Engineer: The target is a pyocin knob domain-containing protein from Phocaeicola coprophilus: MGGLIGRVSSSNNGWVDKDLDFFHRYVITSDTDFNVITKPGMYNLYATKSTNNSPGYDYGLLVVFSSGGQILQIAADVLSQRYCLRTRRDNEVWTSWKGIALT

The starting design is a 93-residue minibinder: SIMDKLKKQYKKVHFKLMTKLYDMINSENYTAEGMAEVFGYIDKMNEIRKKMKKEAEEMDGEEKEKNEKLVKSLKLAISAFYILADMLALQIN

Computed backbone of the complex, before any changes:
Amino acid sequence: MGGLIGRVSSSNNGWVDKDLDFFHRYVITSDTDFNVITKPGMYNLYATKSTNNSPGYDYGLLVVFSSGGQILQIAADVLSQRYCLRTRRDNEVWTSWKGIALT
Amino acid sequence: SIMDKLKKQYKKVHFKLMTKLYDMINSENYTAEGMAEVFGYIDKMNEIRKKMKKEAEEMDGEEKEKNEKLVKSLKLAISAFYILADMLALQIN
């Protein structure tokens, strides 16, 4: 359970508005459930093809936006050059991963 | 403070953008009008970020450092939103 790397904004109380703190960079590994990745920022995807609730992308980028309990996840697969996204509101289930049609 | 007002304004527009994106994505209803609204929100967020940058330049010490870091974070987020909006605009039928 040591996979969530942090919020290390020591003494930055005035800066820690969770919705605005986009710079946090985290590494997502196979131990992580995509459903709990809600802090805004950019994340490296490493060996995540079979991770719980994964879009099936093994290597790439996850971008997360958060505002008032609304979460948007956008995943990019470096190997296939595909993109997908999903959203959630407070107390709602996540939508399915929806592919972005570039053609 | 002026900075606090700007942060509040940014968060309000950011919330409207996320609400619009949720509705469009969940319904899979992408229209030119909807995308114009999306780009408009992102433009407004960027306008506010630029004002925040100018306000931060007038600060000193730890407060300046904190707000400059925030402004850089918002620039990155806004860039990501523009890229997303470009991709969603390809979904218009």

Where do they meet?

Analyst: The binder's first and third helices lie across the target's strands and nearby loops. The site includes hydrophobic residues such as Leu20, Phe22, Phe65 and Leu85, alongside charged Asp17, Arg89 and Lys98. All structures and outcomes here are computed, not measured.

Engineer: Does the variant with lysine 11 to phenylalanine and alanine 77 to isoleucine outperform the starting design?

Analyst: No, it is predicted to underperform. The binder's Lys11 forms a salt bridge with target Asp17 and touches Leu20, while phenylalanine trades both for Leu4. Binder Ile77 keeps target Phe22 and adds Leu20. The lost charge pairing may be responsible, though the swaps come together.

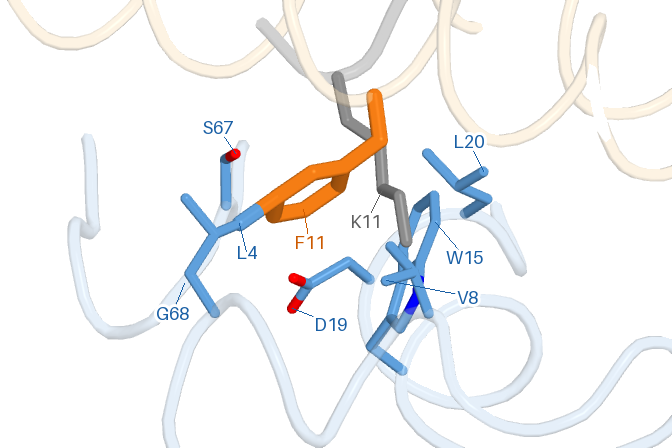
Lysine 11 to phenylalanine near target Leu4 and Leu20, with the old side chain gray, the new one orange and target residues blue. Each close-up shows one of several predicted models, with close polar atoms joined by dashes; the text goes by what most predictions agree on, which may be fewer bonds.

Engineer: Do isoleucine 25 to glutamate and phenylalanine 81 to valine strengthen the binder's hold?

Analyst: No, predicted binding gets far weaker, and the binder cannot be placed reliably. Originally, its Ile25 rests on target Leu85 and Thr87, and its Phe81 on target Phe65. Burying a charge or shrinking a hydrophobic side chain could each be costly.

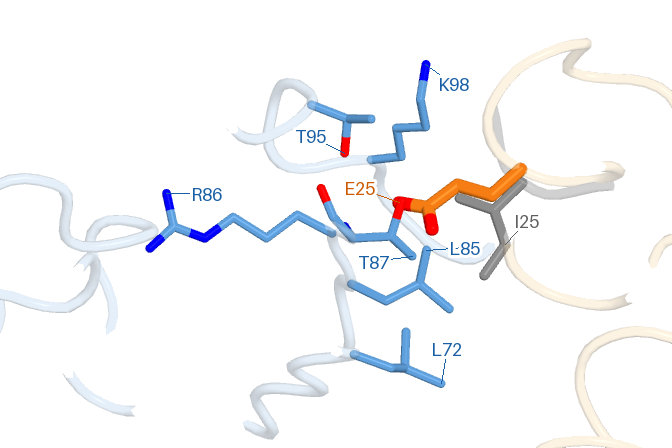
Isoleucine 25 to glutamate, laid onto the earlier pose, near target Leu85 and Thr87.

Engineer: Do histidine 14 to serine, leucine 84 to tryptophan and methionine 87 to serine give better affinity?

Analyst: No, expected affinity is far poorer, and the binding position is uncertain. The original residues meet the target at Ser67, at Ile74, and at Tyr83 and Ile100, respectively. Serines may leave gaps and tryptophan may crowd the interface, but their effects cannot be separated.

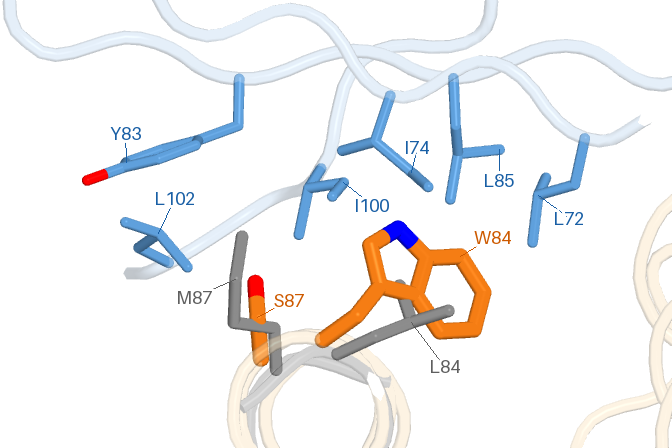
Leucine 84 to tryptophan and methionine 87 to serine, laid onto the earlier pose, near target Ile74, Tyr83 and Ile100.

Engineer: Is tyrosine 22 to histidine a help, a hindrance, or neither?

Analyst: A predicted help. In the first helix, tyrosine lies against target Thr87, Arg88 and Arg89. Histidine gives up Arg88 but adds a hydrogen bond to Thr87, so a smaller polar ring seems to suit this spot. This variant becomes the parent sequence, on which the next swaps are made.

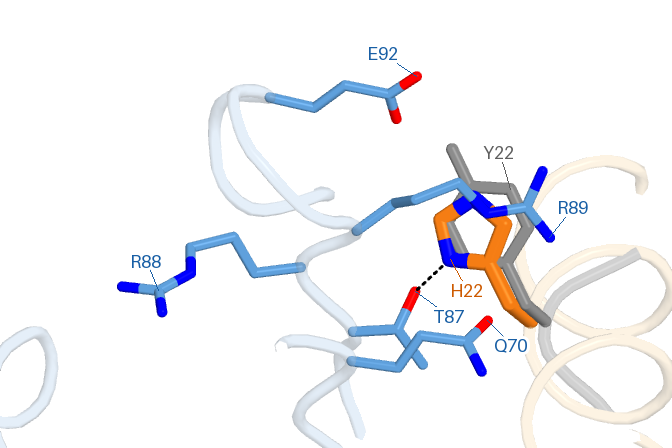
Tyrosine 22 to histidine beside target Thr87, Arg88 and Arg89.

Engineer: Does the variant with histidine 14 to tyrosine and phenylalanine 81 to leucine outperform the parent sequence?

Analyst: Yes, it is predicted to outperform, and both swaps carry forward. Binder His14 touches only target Ser67, whereas the longer tyrosine also reaches Leu20 and Ser66, hydrogen bonding to the latter's backbone. Binder Leu81 keeps the contact with target Phe65. The new contacts point to tyrosine, but neither swap is isolated.

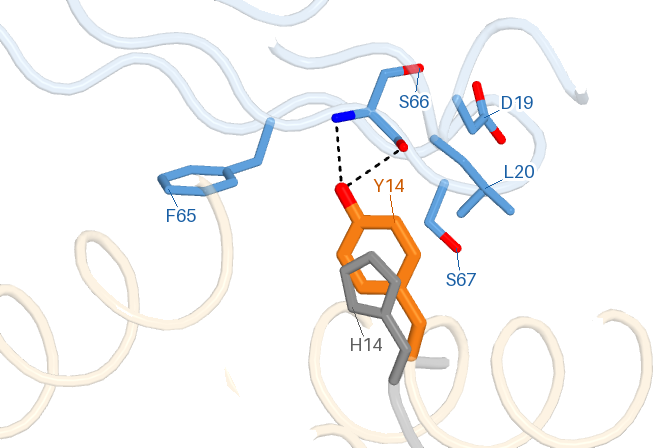
Histidine 14 to tyrosine beside target Leu20, Ser66 and Ser67.

Engineer: Do aspartate 23 to glutamate and glutamate 63 to serine strengthen the hold?

Analyst: No, modelled binding stays roughly where it is, so the parent sequence stands. Binder position 23 loses its salt bridge with target Arg89, suggesting that this pairing is dispensable. Position 63 has no lasting target contact either way.

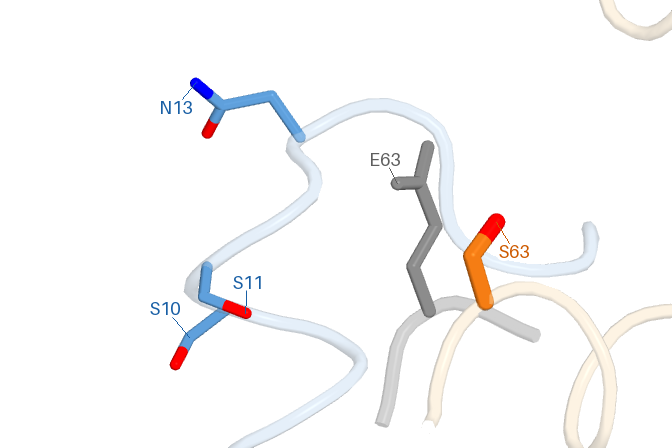
Glutamate 63 to serine, with target Ser10, Ser11 and Asn13.

Engineer: Does asparagine 26 to aspartate give better affinity?

Analyst: No, predicted affinity is about equal, and the swap is set aside. These similarly shaped side chains both touch target Thr95. Binder His22 gains a hydrogen bond to target Arg89, without evident benefit.

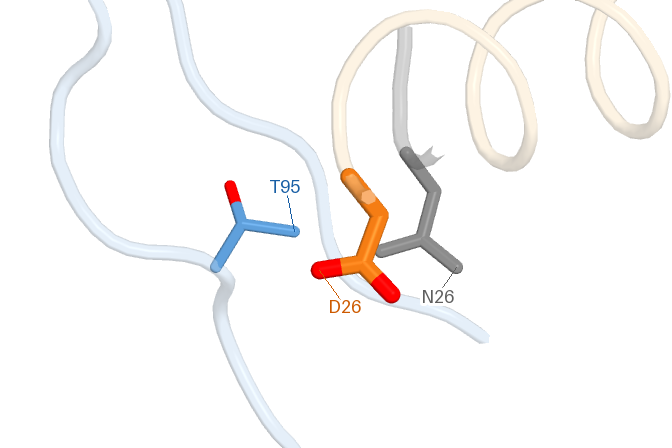
Asparagine 26 to aspartate beside target Thr95.

Engineer: What is your verdict on glutamate 63 to glutamine with leucine 81 to tyrosine?

Analyst: A large hindrance in the predictions. Binder position 63 stays off the target, and Tyr81 touches target Phe65 just as leucine does, so the contacts don't explain the drop. Since phenylalanine also fits at 81, one possibility is that tyrosine's hydroxyl is poorly accommodated in hydrophobic surroundings.

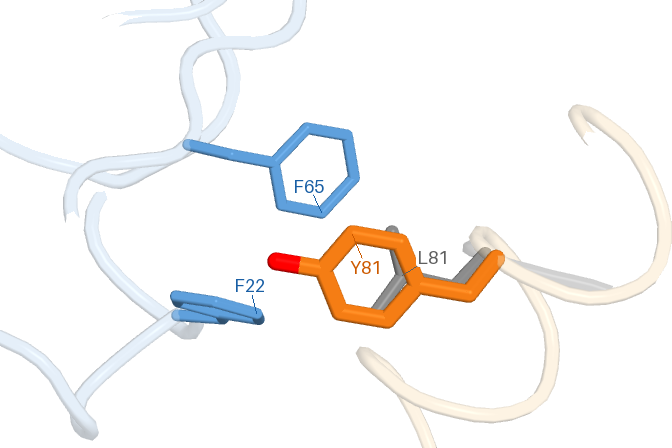
Leucine 81 to tyrosine beside target Phe22 and Phe65.

Engineer: Does the lysine 69 to arginine variant outperform the parent sequence?

Analyst: No, they are predicted to perform alike, so lysine stays. In the third helix, arginine keeps lysine's contact with target Phe23 and adds Trp15, which binder Leu70 now touches too. Arginine's flat, charged end can suit aromatic rings, but brings no clear gain here.

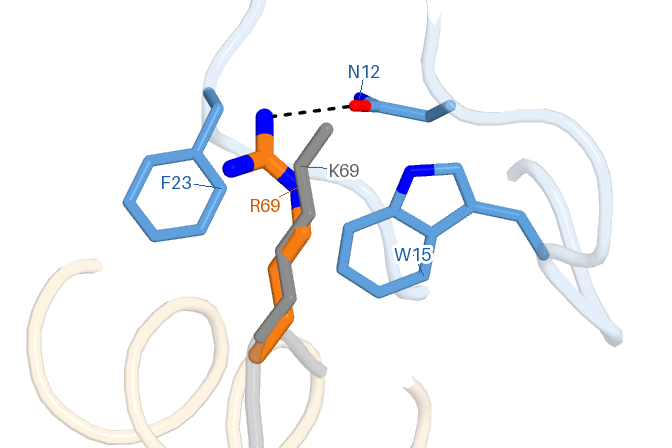
Lysine 69 to arginine beside target Trp15 and Phe23.

Engineer: Does aspartate 4 to glutamate strengthen the hold?

Analyst: No, computed binding is essentially unchanged, and the swap is dropped. It preserves the charge early in the first helix, where neither side chain consistently meets the target.

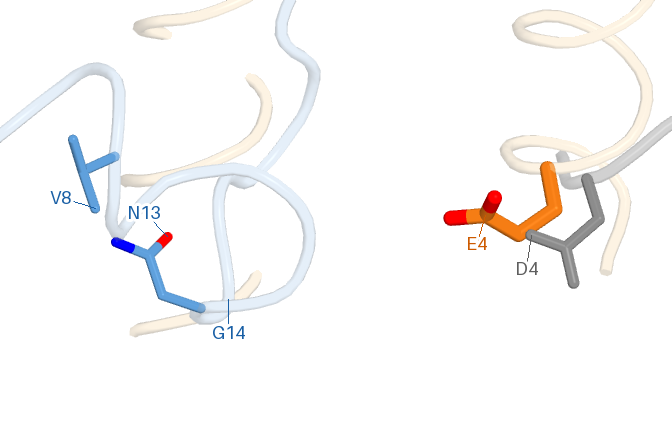
Aspartate 4 to glutamate, with target Val8, Asn13 and Gly14.

Engineer: Do phenylalanine 15 to arginine and glutamine 91 to isoleucine give better affinity?

Analyst: No, predicted affinity is far poorer. Binder Phe15 covers target Ser67, Gly68 and Gln70 and makes backbone hydrogen bonds there, while arginine only grazes the area. Isoleucine at 91 keeps target Ile100 but loses Ala101, including glutamine's hydrogen bond to its backbone. Binder Leu76 also leaves target Phe23. Either swap could be responsible.

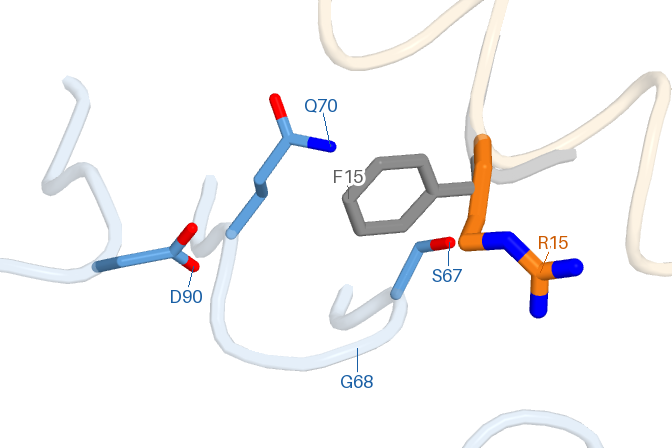
Phenylalanine 15 to arginine near target Ser67, Gly68 and Gln70.

Engineer: Are phenylalanine 15 to tyrosine and glutamate 63 to aspartate a help or a hindrance?

Analyst: Neither, by prediction, and the parent sequence stays. Binder Tyr15 preserves phenylalanine's packing and backbone hydrogen bonds around target Ser67 and Gln70, suggesting that either ring serves. Position 63 again sits clear of the target.

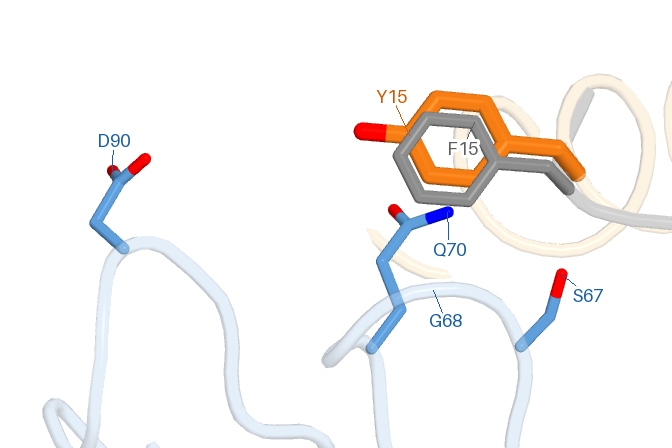
Phenylalanine 15 to tyrosine beside target Ser67, Gly68 and Gln70.

Engineer: Does the lysine 11 to alanine variant outperform the parent sequence?

Analyst: No, it is predicted to underperform. Alanine loses target Asp17 and Leu20 and merely brushes Ser67. This isolates position 11 and agrees with the phenylalanine variant: lysine probably offers both a charged tip for the aspartate and a hydrocarbon stem for the leucine.

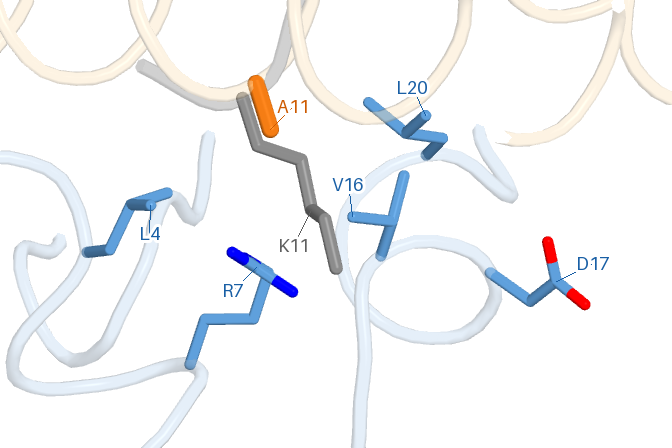
Lysine 11 to alanine near target Asp17 and Leu20.

Engineer: Does leucine 90 to histidine strengthen the hold?

Analyst: No, expected binding stays about level, so leucine remains. It rests against target Leu102, whereas histidine only skims Ala101 and Leu102. Binder Ile25 picks up target Lys98. Close packing at this end of the third helix seems optional for position 90.

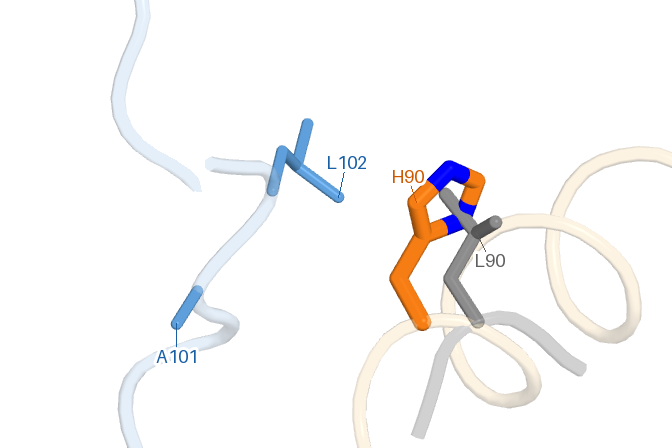
Leucine 90 to histidine near target Ala101 and Leu102.

Engineer: Do asparagine 26 to aspartate, glutamate 28 to aspartate and lysine 69 to arginine give better affinity?

Analyst: Yes, predicted affinity is better, and all three join the parent sequence. Binder residue 26 leaves target Thr95 and, like Ile25, now makes a backbone hydrogen bond with target Lys98. The shorter Asp28 in the binder's loop keeps the salt bridge to that lysine. Binder Arg69 shifts from target Phe23 to Trp15, Lys72 and Leu76 also leave Phe23, and Ser73 settles against Phe22.

A closer fit around Lys98 may explain the gain. The swaps at 26 and 69 are each neutral alone, but Asp28 is never isolated, so it could matter by itself or in combination.

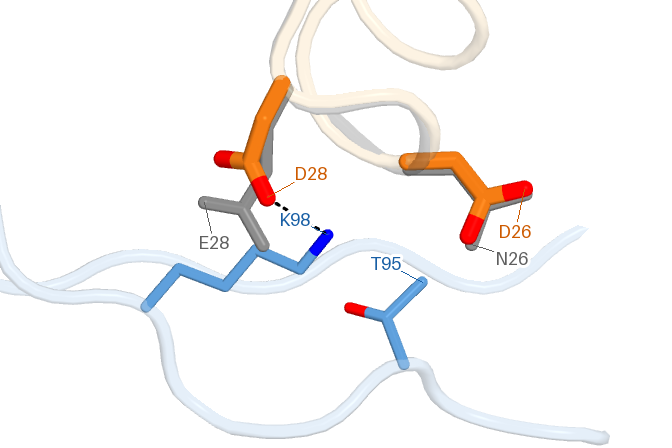
Asparagine 26 to aspartate and glutamate 28 to aspartate near target Thr95 and Lys98.

Engineer: What is your verdict on histidine 22 to leucine, arginine 69 to lysine and isoleucine 83 to threonine?

Analyst: Neither help nor hindrance in the predictions, so none is kept. Binder Leu22 retains target Thr87 and Arg89, adding Gln70 and a backbone hydrogen bond with Arg89. Lysine at 69 returns from target Trp15 to Phe23, and position 83 stays off the interface. Other contacts come and go, perhaps cancelling out. Histidine's advantage over tyrosine may therefore owe more to size than polarity.

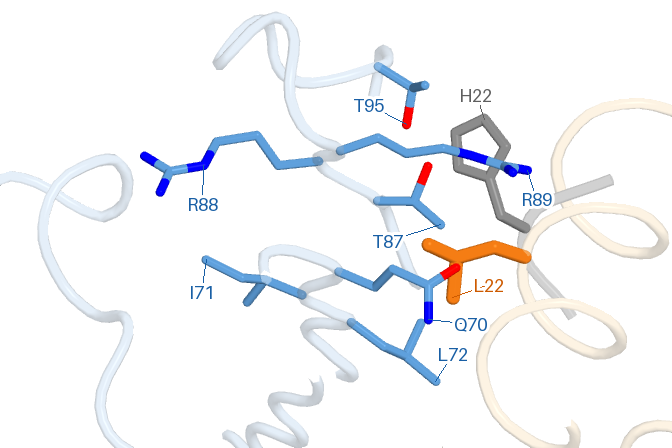
Histidine 22 to leucine beside target Gln70, Thr87 and Arg89.

Engineer: Does the isoleucine 25 to threonine variant outperform the parent sequence?

Analyst: No, it is predicted to underperform. Smaller, more polar threonine makes only faint contact with target Leu85 and Thr87. The hydrogen bonds from binder residues 25 and 26 to target Lys98 disappear, as does Asp28's salt bridge. Renewed contacts with target Phe23 do not compensate. Isoleucine's packing probably holds the neighbouring loop in position.

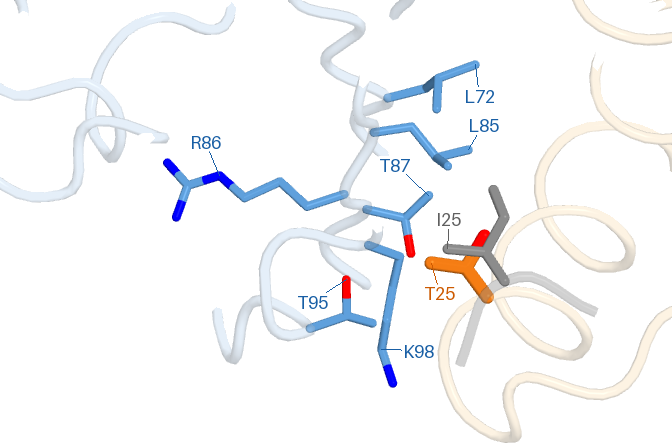
Isoleucine 25 to threonine near target Leu85, Thr87 and Lys98.

Engineer: Which design is best overall?

Analyst: The one carrying Tyr14, His22, Asp26, Asp28, Arg69 and Leu81. It is predicted to bind far better than the starting design, with a confidently modelled interface: SIMDKLKKQYKKVYFKLMTKLHDMIDSDNYTAEGMAEVFGYIDKMNEIRKKMKKEAEEMDGEEKEKNERLVKSLKLAISALYILADMLALQIN

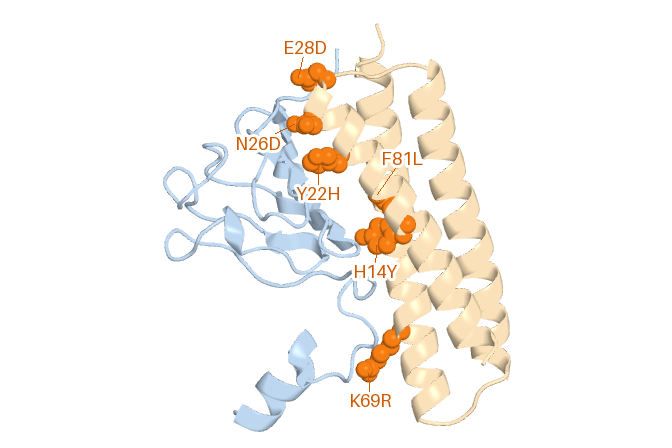
The final complex, with the target pale blue, the binder pale orange and side chains that differ from the start as orange spheres.

Engineer: What does this target want from a binder?

Analyst: Single swaps give the clearest evidence: the predictions favor lysine at binder position 11 for target Asp17 and Leu20, hydrophobic isoleucine at 25 for Leu85 and Thr87, and histidine over tyrosine at 22, where leucine also seems acceptable. Combined swaps support tyrosine at 14 and an aromatic ring at 15 around target Ser67, leucine at 81 against target Phe65, and aspartates at 26 and 28 near target Lys98.

Binder Met18, Leu84, Met87 and Gln91 also form the modelled interface, though their individual contributions are unknown. Positions 4, 23, 63, 69 and 90 look more tolerant. The predictions argue against removing the charge at 11 or making 25 polar. With less certainty, since these swaps come with others, they discourage arginine at 15, valine or tyrosine at 81, tryptophan at 84, serine at 14 or 87, and isoleucine at 91.